# Reading a nanobody interface, swap by swap

The starting design is a 124-residue nanobody (VHH) that sits against a helix and a neighboring strand of its target, a polymerase nucleotidyl transferase domain-containing protein from Alphaproteobacteria.

Target sequence: MKREDVLAILTRHKSDLKSLGVSRAALFGSVARGTETGDSDIDILIDIDKDLDIGVFEYVGIVQFIESLFTQTVDVANRDGLKAGIRPAIEQEAIYAF

Starting nanobody: DVQLVESGGGLVQPGGSLRLSCAASGFTGIRYADSWFRQAPGKEREFIGAIGYSDGSTYYAVSEKGRFTISRDNSKNTLYLQMNSLRPEDTAVYYCAALVNSDYPDGPLFHLYWGQGTLVTVSS

Modelled complex:
Amino acid sequence: MKREDVLAILTRHKSDLKSLGVSRAALFGSVARGTETGDSDIDILIDIDKDLDIGVFEYVGIVQFIESLFTQTVDVANRDGLKAGIRPAIEQEAIYAF
Amino acid sequence: DVQLVESGGGLVQPGGSLRLSCAASGFTGIRYADSWFRQAPGKEREFIGAIGYSDGSTYYAVSEKGRFTISRDNSKNTLYLQMNSLRPEDTAVYYCAALVNSDYPDGPLFHLYWGQGTLVTVSS
């Protein structure tokens, strides 16, 4: 799946994602770089609404919903949970859908 | 290889009880939560509840109204769903799922691993 297709799907579901507490969503990893294969994971970076205190339950729901949008394996990263050592590299390559 | 295997499904009469098990193996990442879902014929998959891996706290969907209990035996790496006061509406395929950070310490990359499901039929 090409990065433009992934971004279009995320943009189409912006309202649903925001209702789950996701304020921004971006693509990163091999699909964002254009180096993906047919078996590549789709790596999604999310920001959580700063006014929400979400826990493990909400994360299960968010990940399940994002997975449901794609047929490939999906990995989800919370931007605020990224370690300082890797955060700049991921943020540099990220392409935001919203 | 990551595997989740559900068992304990079957035919039960209304008002009865079942205990489902989910044996987990092959995980190399940090597990955040183990959870149960179900899917009735013609419906979307429904969240039942979850248990936090590190603190054992439990979370339930309001619709089950206290009939279901999630527990985990860490020594057996097994997740359980105790279902009481079963109704025909509880007929579904029940799935366990594990929310995992598969790329720690590079950052939390969350992924859900799913079992194959176990059928529960509640019928007289």

Numbering runs sequentially along each chain, without an antibody scheme. The binder's CDR3 loop lays L99 and L112 on the target helix spanning V56 to E67, while binder F110 and H111 hydrogen-bond to the strand's backbone at V76 and V74. Binder F37 and W114 also lean on the helix, and binder F47 and Y59 meet target F57.

Nothing here is measured: all structures and outcomes are computed predictions. Each mutant is made from, and compared with, the best design so far, called the parent sequence.

## CDR3 along the helix and strand

Compared with the parent sequence, does the mutant carrying G107P and L112D have improved binding? No, predicted binding declines. Binder G107 originally grazes target L82 and I86, while L112 rests on target V63, Q64 and E67 and bonds to E67 through its backbone. The mutant cannot be placed reliably. Aspartate may be repelled by E67, or proline may strain the loop, but the two effects cannot be separated.

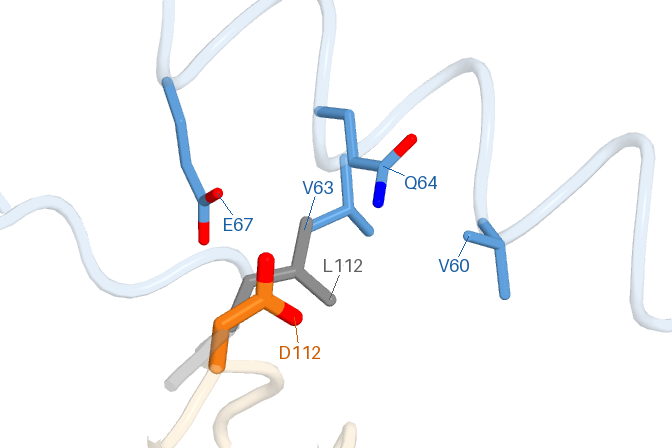
L112D is shown with the old side chain in gray, the new one in orange, and target V60, V63, Q64 and E67 in blue. Only one of the repeated predictions is pictured each time, with dashes for its possible hydrogen bonds; the description keeps to bonds found in a majority of the models.

Is the nanobody a worse binder after H111M? Yes, it is predicted to bind worse. Binder H111 hydrogen-bonds to the backbone of target V74, and with methionine no dependable arrangement emerges. A nonpolar side chain probably has little to offer this polar spot.

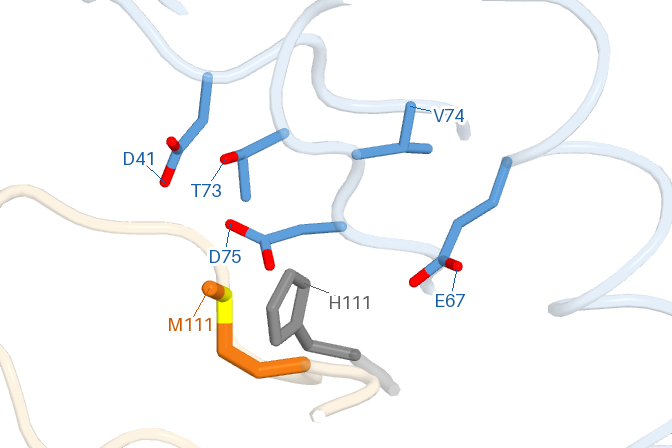
H111M is laid onto the parent's pose, near target D41, T73, V74 and D75.

Does P105E loosen the binder's hold on the target? No, the modelled hold is about the same. The proline only brushes target K83, and the glutamate only brushes target I86. Neither side chain seems to contribute much, and the parent sequence stays.

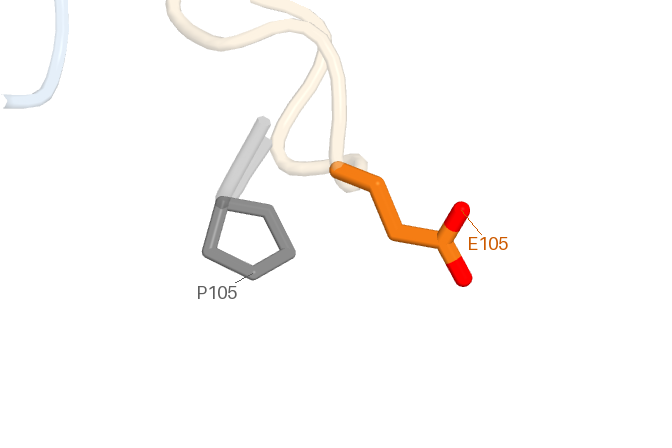
P105E is shown with the old binder laid onto the new pose and no target residue close enough to draw.

Does H111R hurt binding? No, it helps greatly in the prediction. Histidine's bond to target V74 gives way to salt bridges with target D41 and D75, plus packing against T73. Arginine's long reach and positive tip appear to suit this acidic pair, outweighing the loss of binder L112's backbone bond to target E67. This mutant becomes the parent sequence.

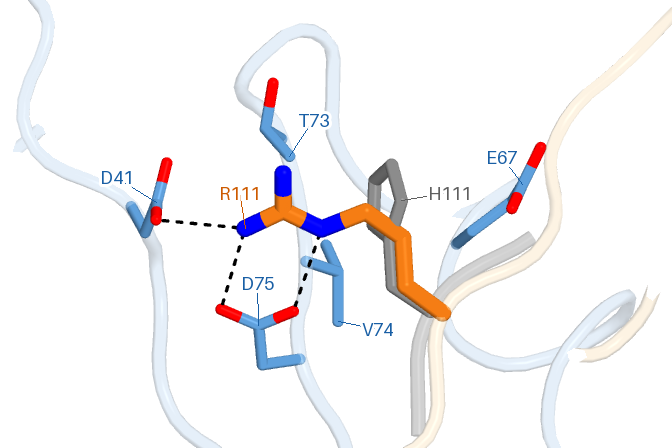
H111R is shown among target D41, T73, V74 and D75.

Do Y59Q and R111H together improve on the parent sequence? No, computed binding declines. In the binder's CDR2, glutamine lies against target F57 as tyrosine did. Histidine at 111 keeps the contact with target T73 and hydrogen-bonds to V74 and D75, but the salt bridges are gone. Given the previous mutant, their loss is the likely cause, while Y59Q's own effect is unknown.

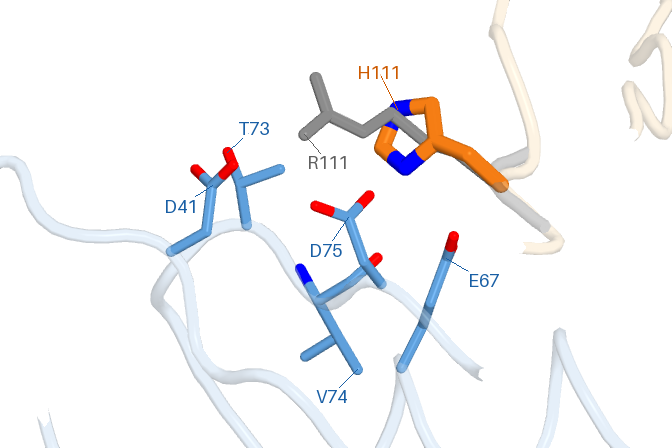
R111H is shown beside target D41, T73, V74 and D75.

Does the nanobody bind worse with Y59I and L109N? Yes, it is expected to bind worse. Isoleucine still meets target F57, but where binder L109 rested on target D75 and A77, asparagine merely skims V76 and A77. Elsewhere, binder D106 gains contact with target F28 and I90, and L112 regains its backbone bond to target E67. Thinner packing at 109 may outweigh these gains, though either swap could be responsible.

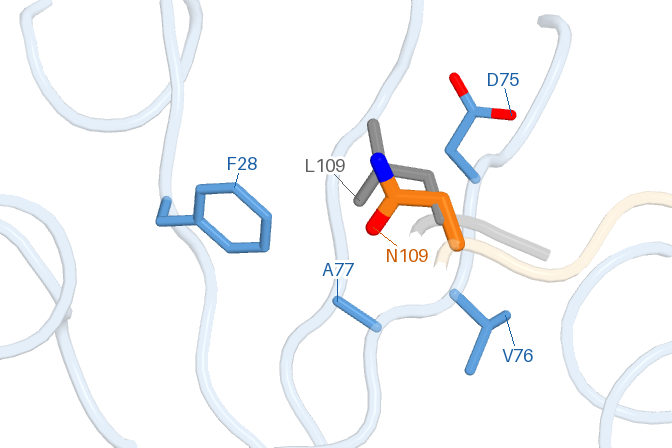
L109N is shown with target F28, D75, V76 and A77.

Does R111L weaken the grip on the target? Yes, the predicted grip is much weaker. Leucine cannot make arginine's salt bridges to target D41 and D75, and the mutant has no trustworthy placement. As with methionine, a greasy side chain seems ill matched to the acidic pair.

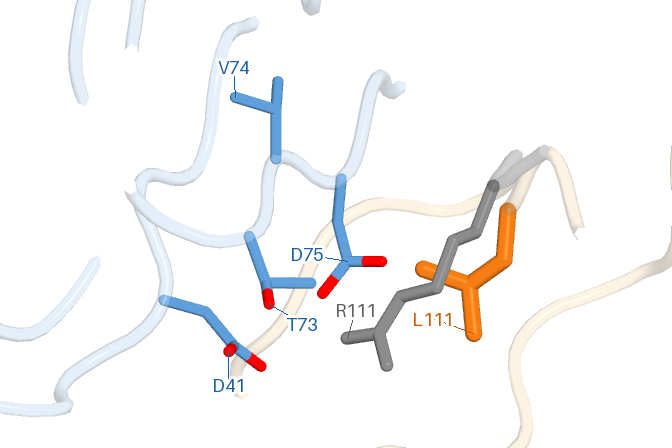
R111L is laid onto the parent's pose, beside target D41, T73, V74 and D75.

## Around the target helix

Is Y32R harmful to binding? No, it helps predicted binding, and the swap is carried forward. In the binder's CDR1, tyrosine lies against target V56 and Y59, whereas arginine only just reaches V56. The contacts do not explain this gain.

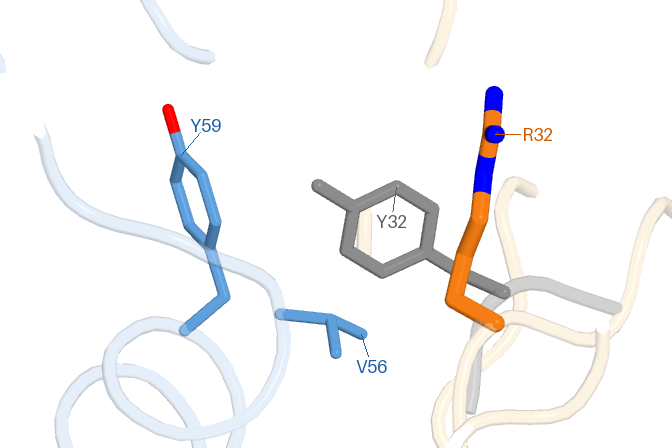
Y32R is shown near target V56 and Y59.

Does the mutant with G52F and Y104W bind better than the parent sequence? No, modelled binding falls sharply. Binder G52 sits at the edge of contact with target F57, Y104 has no consistent partner, and the mutant cannot be positioned with confidence. A phenyl ring may not fit where glycine was, although the tryptophan could also be at fault.

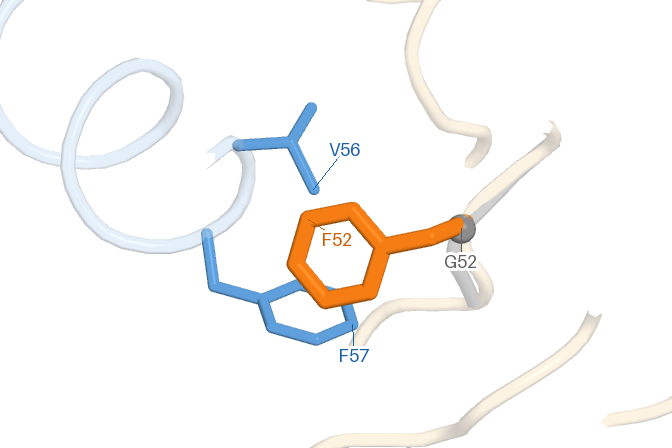
G52F is laid onto the parent's pose, next to target V56 and F57.

Is this a poorer binder after L112R? Yes, it is predicted to be far poorer. Leucine covers target V63, Q64 and E67, while arginine yields no reliable complex. Pairing with E67 might look attractive, but this surface is partly hydrophobic and probably cannot accommodate such a long, charged side chain.

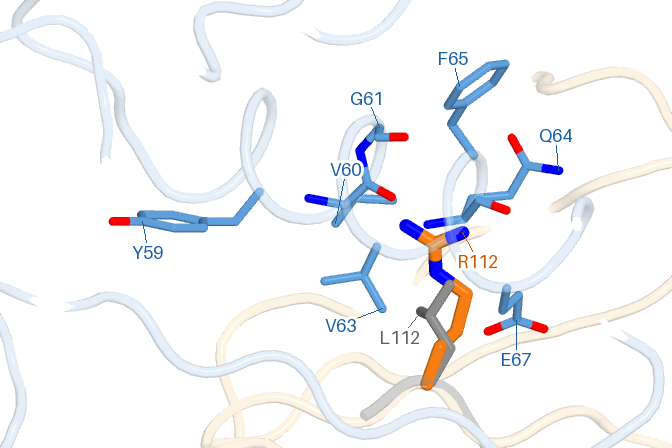
L112R is laid onto the parent's pose, facing target V60, V63, Q64 and E67.

Does A33L reduce how well the binder holds on? Yes, the computed hold is greatly reduced. Binder A33 lightly touches target V56 and V60, and with leucine the binding arrangement becomes uncertain. Light contact need not mean spare room: the larger side chain may crowd the helix or the binder's own loops.

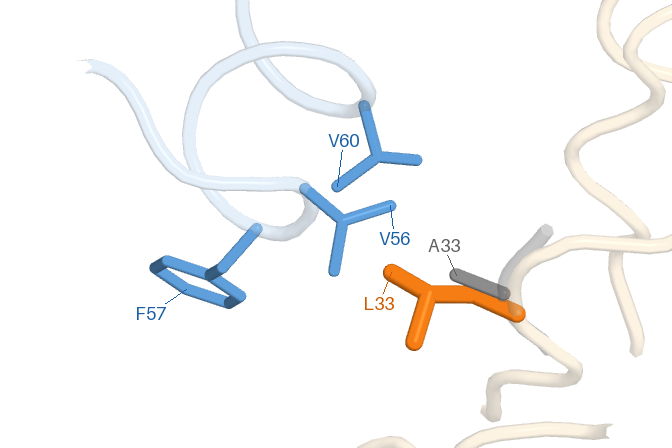
A33L is shown with target V56, F57 and V60.

## CDR3 across the binding surface, and its neighboring loops

Does binding suffer with D106E? No, predicted binding is essentially unchanged, and the swap is not kept. Aspartate rests on target I86, while the longer glutamate grazes L82, I86 and I90. The charge is preserved, and the site seems to tolerate the extra length.

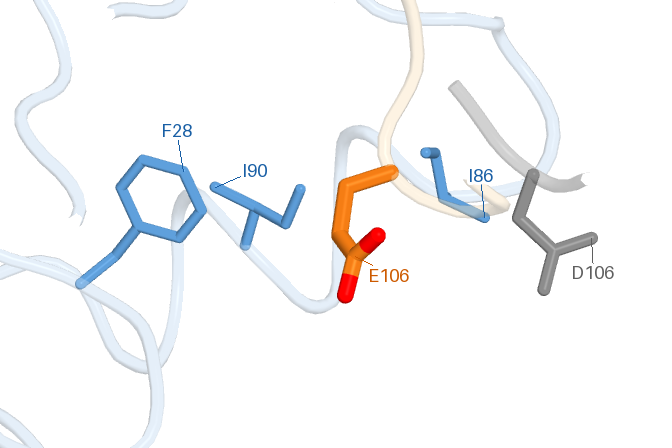
D106E is shown near target F28, I86 and I90, with the old binder laid onto the new pose.

Is binding improved by L109R together with L112H? Yes, predicted binding improves, and both swaps join the parent sequence. Binder 109 keeps its contact with target D75 and trades A77 for F28. Histidine at 112 retains leucine's helix partners, adds target V60, and hydrogen-bonds to E67 through both side chain and backbone, while binder W114 loses its hold on E67. A compact polar ring plausibly suits this mixed surface, but neither swap can be credited alone.

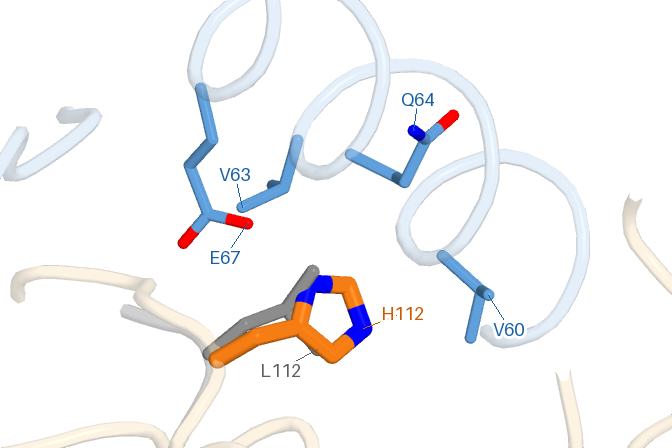
L112H is shown against target V60, V63, Q64 and E67.

Does R32Y leave a worse binder than the parent sequence? Yes, it is modelled as binding worse. Tyrosine sits more fully on target V56 than arginine does, yet a backbone hydrogen bond between binder D106 and target K83 disappears. The preference for arginine now holds in two backgrounds and may act indirectly, through the way CDR3 sits.

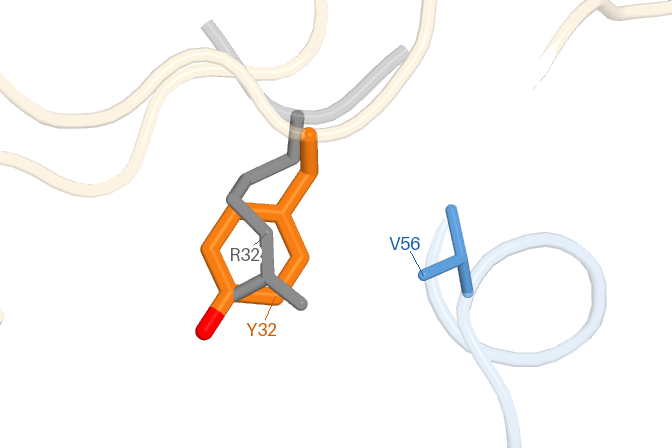
R32Y is shown beside target V56.

Does F110L lessen the hold on the target? No, the expected hold is about the same. Leucine preserves the backbone-to-backbone hydrogen bond with target V76 and nestles against target Y59 and V63. Either hydrophobic side chain appears to support that backbone pairing, and phenylalanine stays.

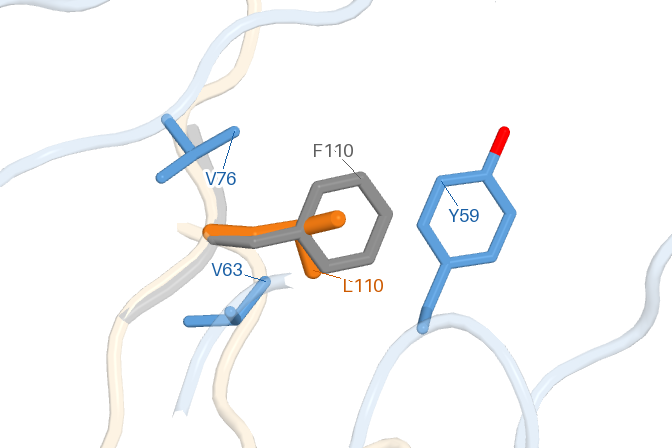
F110L is shown with target Y59, V63 and V76.

Does G52S hurt binding? No, computed binding hardly changes, so glycine remains. Serine makes fuller contact with target F57, to no evident benefit. Taken with the earlier phenylalanine mutant, this suggests room for a small side chain but perhaps not a ring.

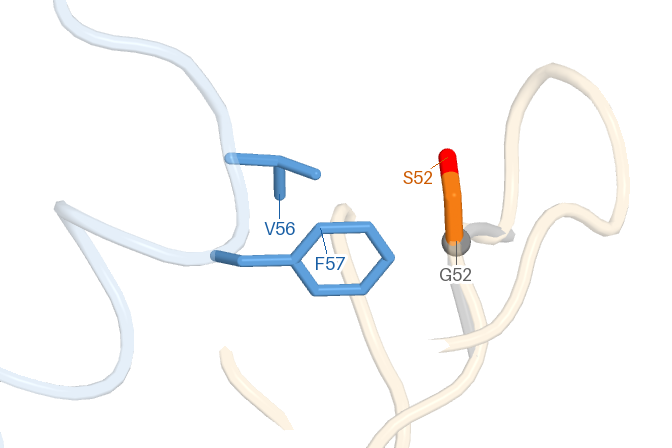
G52S is shown next to target V56 and F57.

Against the parent sequence, do Y104S and R111S improve binding? No, predicted binding drops steeply. Binder Y104 skims target D75 and K83, and serine there gains a backbone hydrogen bond to K83. Serine at 111, however, replaces the salt bridges with faint contacts to target V63, E67, V74 and D75. The other swaps at 111 point to this as the likely cause, though Y104S is not tested alone.

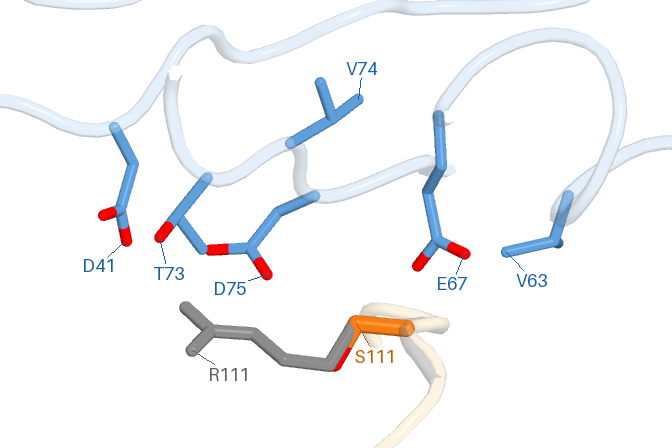
R111S is shown among target D41, V63, E67, V74 and D75.

## The whole interface

The best design carries Y32R, L109R, H111R and L112H. It is predicted to bind far better than the starting nanobody, with a confidently modelled interface.

Final sequence: DVQLVESGGGLVQPGGSLRLSCAASGFTGIRRADSWFRQAPGKEREFIGAIGYSDGSTYYAVSEKGRFTISRDNSKNTLYLQMNSLRPEDTAVYYCAALVNSDYPDGPRFRHYWGQGTLVTVSS

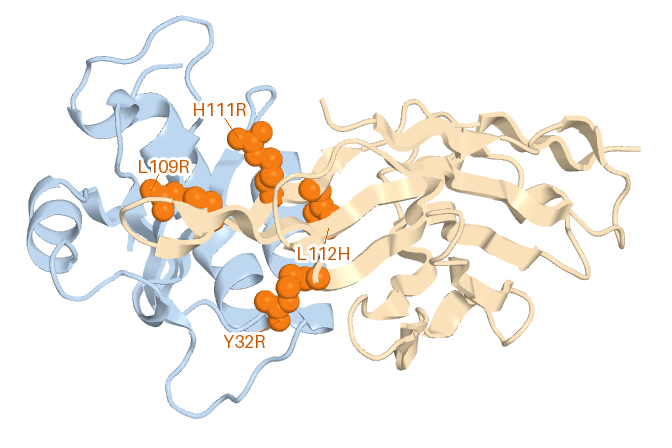
The final complex is shown with the target in pale blue, the binder in pale orange, and side chains that differ from the start as orange spheres.

Above all, the predictions favor arginine at binder 111, where it bridges target D41 and D75. Histidine is a weaker option, and mutants with methionine, leucine or serine there fare poorly. Next door, binder 110 pairs its backbone with target V76 and accepts phenylalanine or leucine.

On the target helix, the favored design combines hydrophobic cover from binder L99 with a compact histidine at 112 that bonds to target E67. That histidine is favored jointly with arginine at binder 109, which lies against target F28 and D75. Arginine is also preferred over tyrosine at binder 32, for unclear reasons. Completing the interface, binder F37 and W114 meet target Q64, binder A50, S57 and Y59 surround target F57, and the backbone at binder 105 and 106 bonds to target K83.

The predictions tolerate glutamate at binder 105 or 106 and serine at 52. They argue against arginine at 112 and leucine at 33 and, less certainly because those swaps came paired with others, against aspartate at 112, asparagine at 109 and a bulky ring at 52.